Researcher: The target is a DUF1257 domain-containing protein from Nostocales: MSHLTHIRTTIKNAGVLESVLRKMIEDGLENILVGATLEKNVTTHCFENYKTIDFVIHRPQAKTRWNDFSDFGFVKLEDEFKFLNYVGANHDAEELMRTLTFNYARENALDSLAANGFNIESISEENGEIKIIAGKWS

The starting minibinder is: HELPLTDDDLRRLLRTLIEALAPLSPDGRFKIKIVYGEDEYNFPVDLQNSTISEVIDKNVAEWKAAQ

In silico complex, binder last:
Amino acid sequence: MSHLTHIRTTIKNAGVLESVLRKMIEDGLENILVGATLEKNVTTHCFENYKTIDFVIHRPQAKTRWNDFSDFGFVKLEDEFKFLNYVGANHDAEELMRTLTFNYARENALDSLAANGFNIESISEENGEIKIIAGKWS
Amino acid sequence: HELPLTDDDLRRLLRTLIEALAPLSPDGRFKIKIVYGEDEYNFPVDLQNSTISEVIDKNVAEWKAAQ
């Protein structure tokens, strides 16, 4: 609760990050993000070392029974996002980051493929294989 | 129908996929399976022993030889 943790990530695309975070909140990520909301460009005191936070995931008190400092933050420094959480939320933060890493990589790949003119309908993984379902090329 | 990619298209596709998806594989080894219609195309990736460019070169060469 008393110490802010910050972790560098390889996440660069703010649009993809936002889309993935909103979907994860909608899905609830078990009980971690149930009732959570996403706020952009936050200037609150929640993460004291930063004046403006690009994304904050607010977890309501009814949904964050572990501690009062349960919000998560994302701040873009240089070209990459940094993930922010208080130590009391480390267990939830680890699960969130594991899922975010997978979802972001998939959606970032789809975004990049579309930008390069490829018609890819879905990307999934199973048992060490990454399966790509391609749509028609004209 | 056959997957309609030129060698250059396949090179670009594989580079985009490998660069974006490598973080999902802790050991750097995975297989990209492309499903197009009823056909499947497999492109193995081993980043433990090869650079991304080397993996692409090998896959494109095998693709070209199979035409």

Modeller: All structures and binding outcomes here are computed predictions, not measurements.

Researcher: Binder I34, in the first strand, rests against target I132. What is the verdict on I34Q?

Modeller: Predicted to be detrimental, so the starting design remains our reference. No reliable bound arrangement emerges. A polar amide probably makes a poor partner for the target's hydrophobic isoleucine.

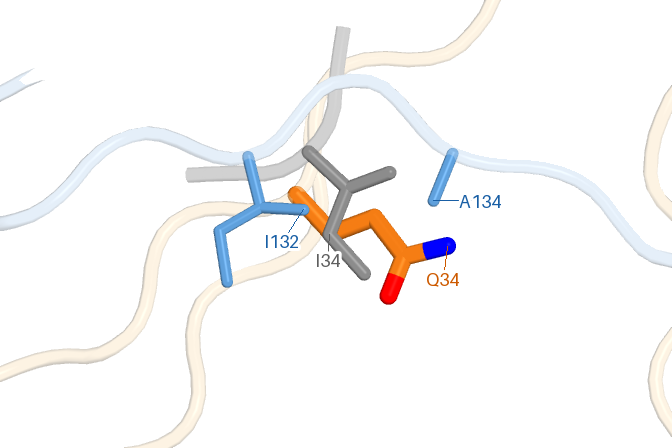
I34Q beside target I132 and A134, with the old side chain gray, the new one orange and target residues blue. Only one of the repeated predictions is pictured each time, with dashes for its possible hydrogen bonds; only those that persist from model to model count as bonds in the text.

Researcher: Binder R12, in the first helix, touches target F118 and hydrogen-bonds to the backbone of target N116. True or false: R12F weakens binding.

Modeller: False; predicted binding is about the same, and the reference stays. Phenylalanine meets target L113, N116 and F118, perhaps offsetting the lost hydrogen bond. The binder's N-terminus also rearranges, gaining backbone hydrogen bonds to target K136 and S138.

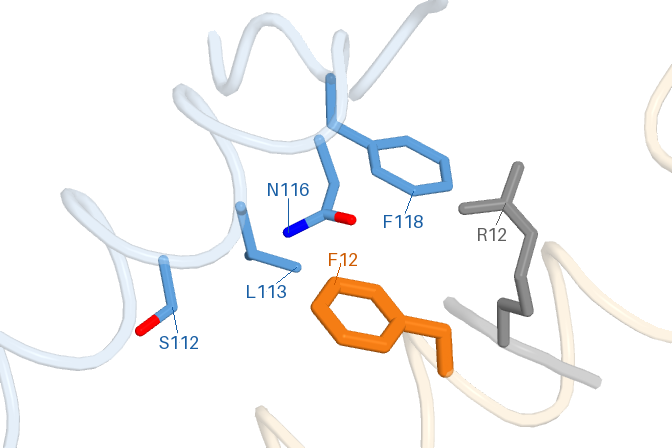
R12F with target S112, L113, N116 and F118.

Researcher: Binder F30, in the first strand, contacts target I130. Does F30Y enhance affinity?

Modeller: No, computed affinity is comparable, so F30 stays. Tyrosine keeps that contact, and its hydroxyl seems to add little.

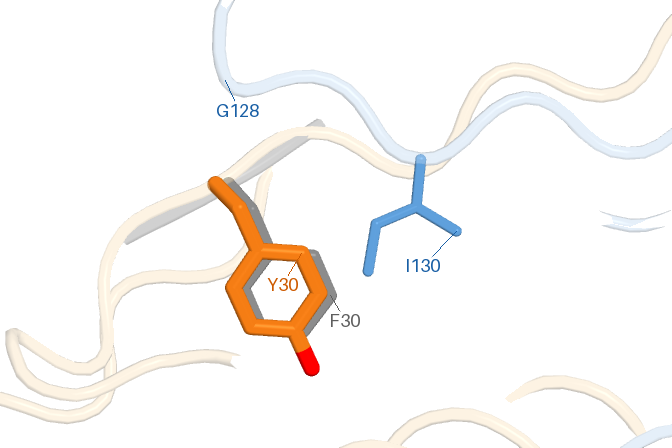
F30Y near target G128 and I130.

Researcher: Binder T16, in the first helix, lies against target S112 and L113. Evaluate T16K: better, worse or equivalent?

Modeller: A worse binder in the prediction, and it is dropped. The variant cannot be placed on the target with confidence. A long, charged side chain may fit badly in this partly hydrophobic spot.

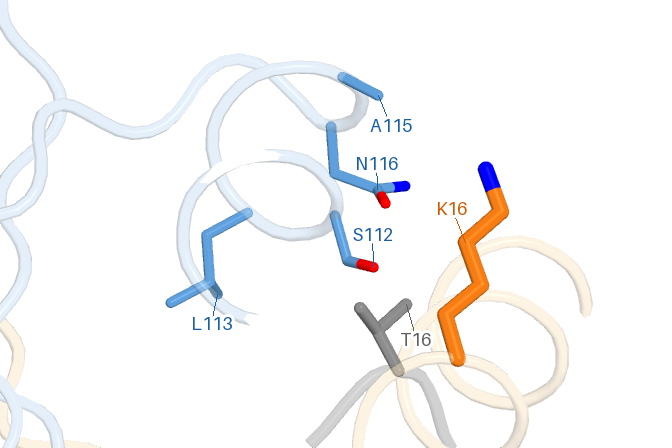
T16K with target S112, L113, A115 and N116.

Researcher: Further along that helix, L24 touches target T101, F102 and A105. Does L24K tend to improve or spoil binding?

Modeller: It tends to spoil predicted binding, so leucine stays. There is no dependable model of the complex, but lysine would plausibly bring a charge onto a largely nonpolar patch.

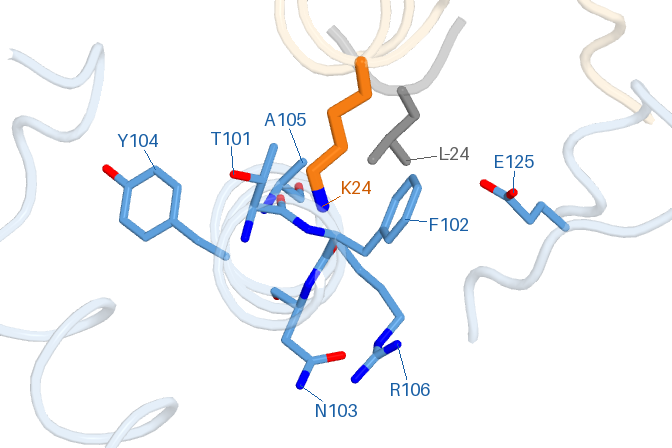
L24K laid onto the earlier design's pose, with target residues including T101, F102 and A105.

Researcher: The next variant pairs R12A, at the arginine touching target N116 and F118, with V45F, at a second-strand position lacking steady target contact. Verdict?

Modeller: Neutral, as modelled; neither is kept. Alanine still touches target F118 but loses the hydrogen bond, binder F45 makes no lasting contact, and binder F30 leaves target I130. The arginine seems dispensable, unless the mutations offset each other.

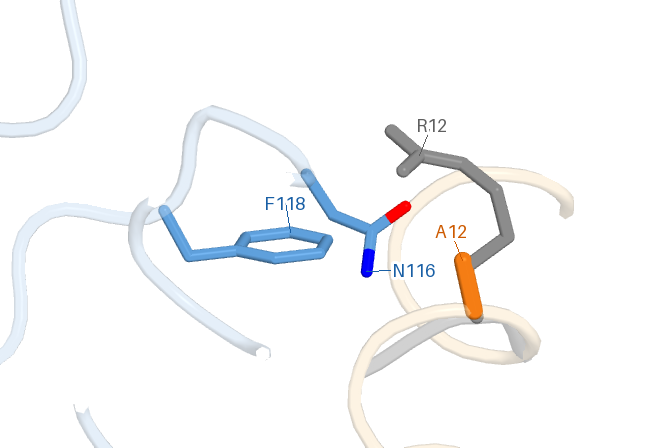
R12A beside target N116 and F118.

Researcher: Binder E2, in the N-terminal loop, has no stable target partner, while A20 in the first helix touches target A109. True or false: with E2L and A20Q, the variant binds less well than the reference.

Modeller: False; it is predicted to bind far better and becomes the reference. Binder L2 lies against target G135 and W137, while glutamine keeps the A109 contact. Binder H1 and L3 form backbone hydrogen bonds with target S138 and K136, as binder P4 and L5 leave the tryptophan.

Similar backbone bonds appear with R12F without a gain, so leucine covering the tryptophan may matter more. Neither mutation is tested alone, however, so the credit cannot be assigned.

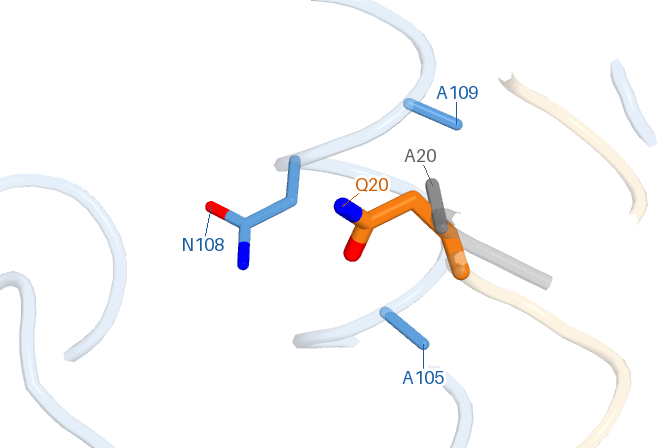
A20Q with target A105, N108 and A109.

Researcher: Binder L13, in the first helix, touches target L113 and F118. Binder V35, in the first strand, touches target I133 and pairs its backbone with target I132 and A134. Do L13F and V35F together enhance affinity?

Modeller: No, predicted affinity is greatly diminished, and both are discarded. Binder F35 keeps the valine's contacts and F13 additionally reaches target I120 and A134, but binder L21 and K33 lose contact with target A105 and K131, respectively. The extra bulk may disturb the overall fit, though either ring could be responsible.

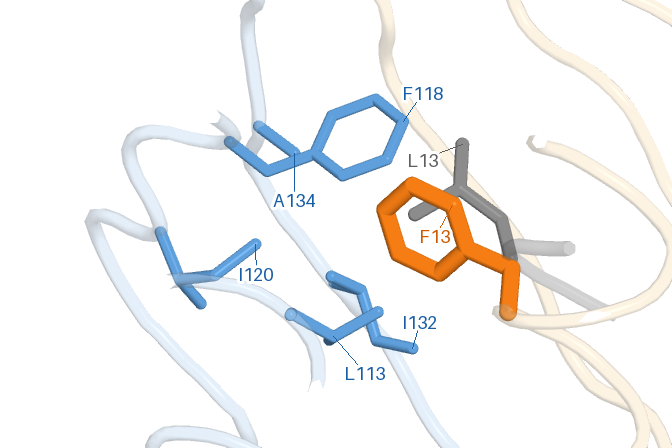
L13F among target L113, F118, I120, I132 and A134.

Researcher: In the current reference, binder R12 touches and hydrogen-bonds to target N116. Is R12I better, worse or equivalent?

Modeller: A better binder by prediction, and the new reference. Isoleucine sits against target N116 and F118. Its compact, branched hydrocarbon probably suits the aromatic ring better than a flexible, charged arginine does.

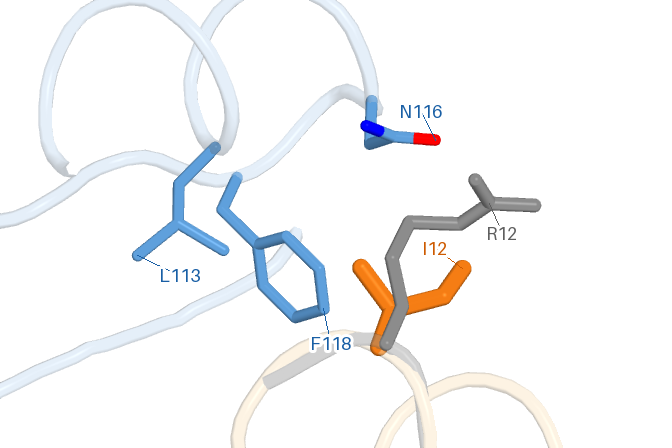
R12I with target L113, N116 and F118.

Researcher: The binder's terminal H1 shares a backbone hydrogen bond with target S138. Does H1Y improve or spoil binding?

Modeller: It seems to do neither in the predictions, so histidine stays. Tyrosine keeps the bond and adds some contact with that serine. A main-chain interaction presumably depends little on the side chain.

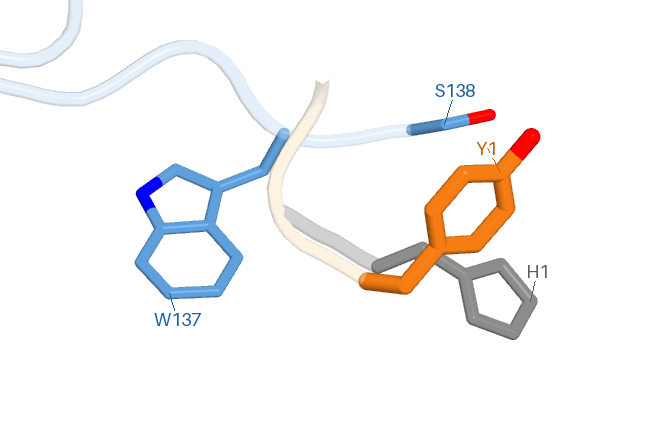
H1Y near target W137 and S138.

Researcher: On the binder's first helix, T16 now touches target A109 and L113, and Q20 touches target N108 and A109. Verdict on T16V with Q20A?

Modeller: Detrimental to computed binding; the reference holds. Valine keeps threonine's partners and adds target S112, while alanine touches only target A105. Binder L21 loses target F102 and A105, and binder K31 loses its backbone bond to target G128. Removing glutamine may shift the helix, but valine could also contribute.

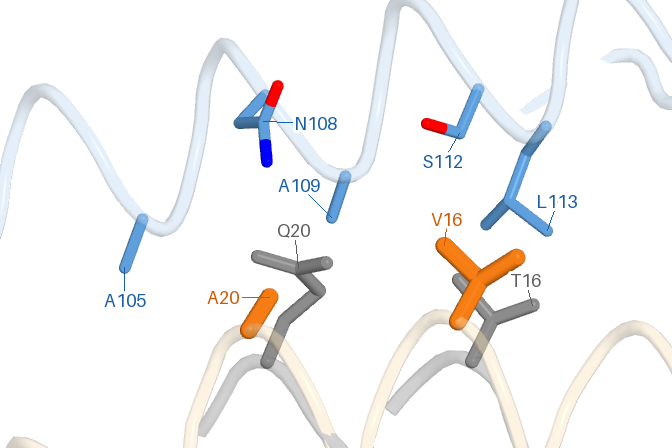
T16V and Q20A with target A105, N108, A109, S112 and L113.

Researcher: Binder H1 bonds to the backbone of target S138, and binder L24 contacts target T101 and F102. True or false: H1N with L24F weakens binding.

Modeller: False; the variant is expected to bind about as well, and is not adopted. Asparagine preserves the backbone bond, while phenylalanine keeps leucine's partners and adds target A105. Given the lysine result, position 24 seems more tolerant of bulk than of charge.

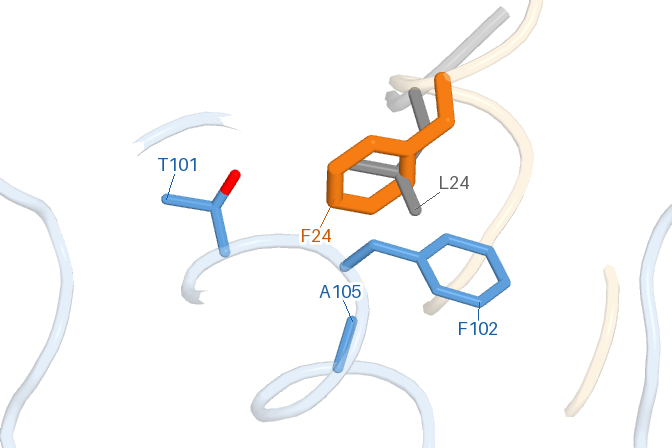
L24F beside target T101, F102 and A105.

Researcher: Back at binder T16, against target A109 and L113, does T16A enhance affinity?

Modeller: No, modelled affinity is comparable, and threonine stays. Alanine retains only target L113, while binder Q20 gains a hydrogen bond to target N108 and binder L21 loses target A105. A small side chain appears sufficient here.

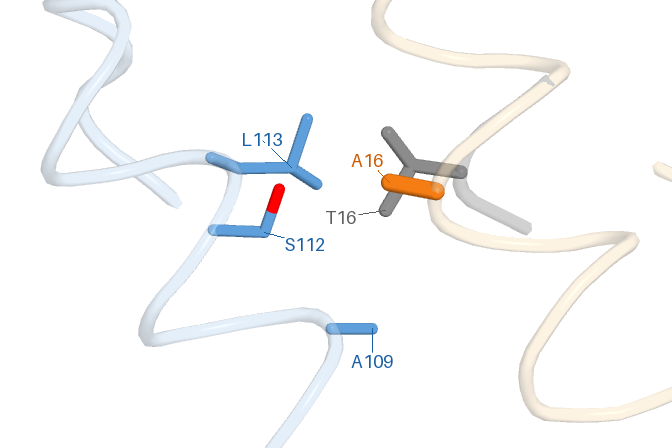
T16A with target A109, S112 and L113.

Researcher: Binder loop residues P26 and T51 have no persistent contact with the target. How does P26G with T51S rate: better, worse or equivalent?

Modeller: Equivalent in predicted binding, so neither is carried forward. The replacements do not engage the target either, which probably explains it.

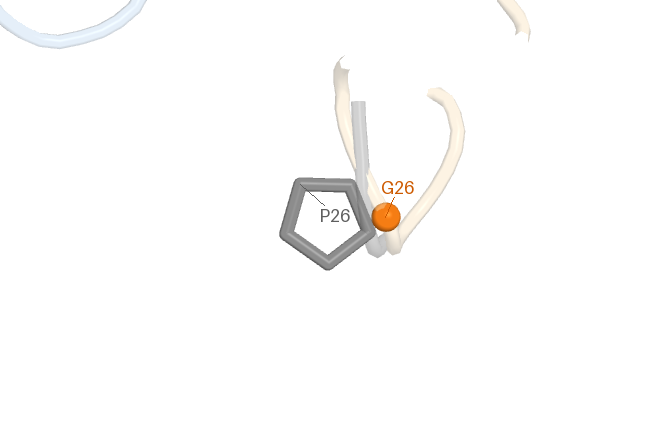
P26G, with no target residue close enough to be drawn.

Researcher: Binder I12 rests on target N116 and F118. Does I12Y tend to help or spoil binding?

Modeller: It is predicted to spoil it, so isoleucine remains. Tyrosine touches target L113 and N116 and hydrogen-bonds to the backbone of target S112, but gives up F118. Binder L21 also loses target F102. The new bond apparently fails to repay the lost packing, and neither aromatic tried here brings a gain.

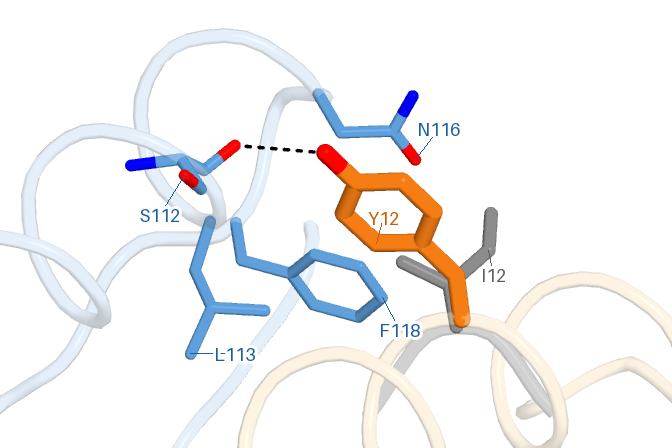
I12Y with target S112, L113, N116 and F118.

Researcher: Binder T16 contacts target A109 and L113. Binder K33, in the first strand, touches target K131, forms a salt bridge with target E129, and pairs its backbone with target I130 and I132. Verdict on T16Y with K33Y?

Modeller: Strongly detrimental in the prediction; both are rejected. Binder Y33 keeps the packing and backbone bonds but cannot form the salt bridge, and Y16 meets target S112 and L113. Despite some gains elsewhere, binder L21 loses target F102 and A105, and binder I34 loses target I132. The missing charge, crowding at position 16, or both could be the cause.

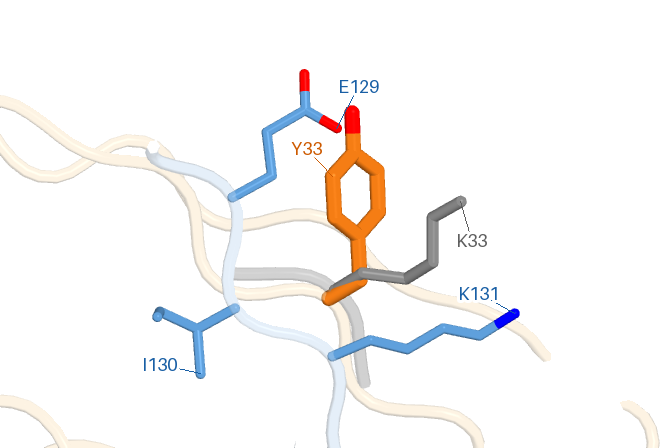
K33Y beside target E129, I130 and K131.

Researcher: Binder L2 lies on target G135 and W137. Binder Y36, in the first strand, touches target A134 and G135 and hydrogen-bonds to the backbone of target K136. Does L2V with Y36L enhance affinity?

Modeller: No, computed affinity falls sharply, and the reference stands. Valine leaves its old partners and only grazes target K136. Leucine keeps the tyrosine's packing partners but lacks the hydrogen bond. Both replacements may be too short, although their effects cannot be separated.

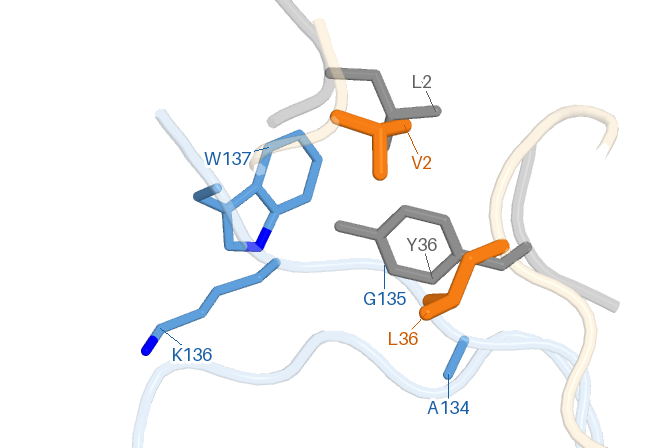
Y36L and L2V with target A134, G135, K136 and W137.

Researcher: Binder L21, in the first helix, touches target F102, A105 and I130. Evaluate L21F: better, worse or equivalent?

Modeller: A better predicted binder, and it becomes the reference. Phenylalanine keeps those partners and also reaches target R106 and I123. The ring probably fills space between the target's helix and strands that leucine leaves open.

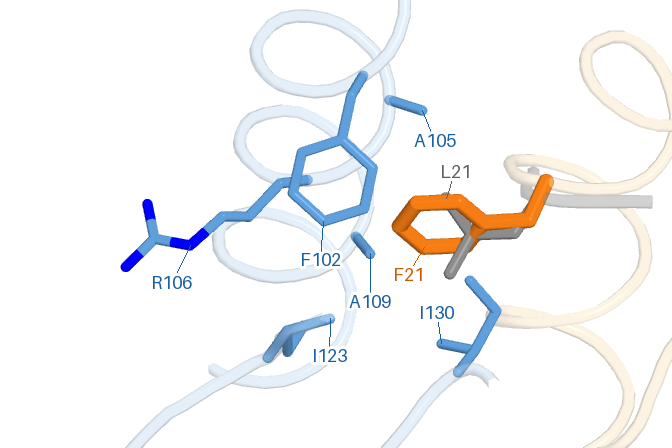
L21F among target F102, A105, R106, A109, I123 and I130.

Researcher: Which design is best overall?

Modeller: The one carrying E2L, R12I, A20Q and L21F, which has a confidently modelled interface and is predicted to bind far better than the start: HLLPLTDDDLRILLRTLIEQFAPLSPDGRFKIKIVYGEDEYNFPVDLQNSTISEVIDKNVAEWKAAQ

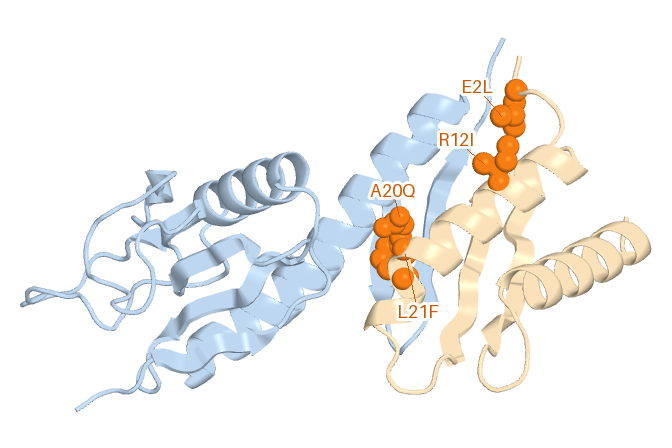
The final complex, with the target pale blue, the binder pale orange and side chains that differ from the start as orange spheres.

Researcher: What does this target want from a binder?

Modeller: The predictions favor a strand, a helix and an N-terminal loop working together. The binder strand pairs its backbone through K31, K33 and V35 with target G128 to A134. Hydrophobic I34 is preferred to glutamine. The K33 salt bridge and Y36 hydrogen bond look worth keeping, though that evidence comes from paired mutations.

On the binder helix, they favor branched, hydrophobic isoleucine at 12 against target F118, a small residue at 16, phenylalanine at 21 and a nonpolar side chain at 24. Glutamine at 20 is favored jointly with leucine at loop position 2, which covers target W137. Position 1 tolerates different side chains, probably because it binds through its backbone.

They disfavor lysine at binder positions 16 or 24, tyrosine at 12, and T16V with Q20A. The largest predicted losses come from the bulky pairs L13F with V35F and T16Y with K33Y, and from shortening L2 and Y36 together.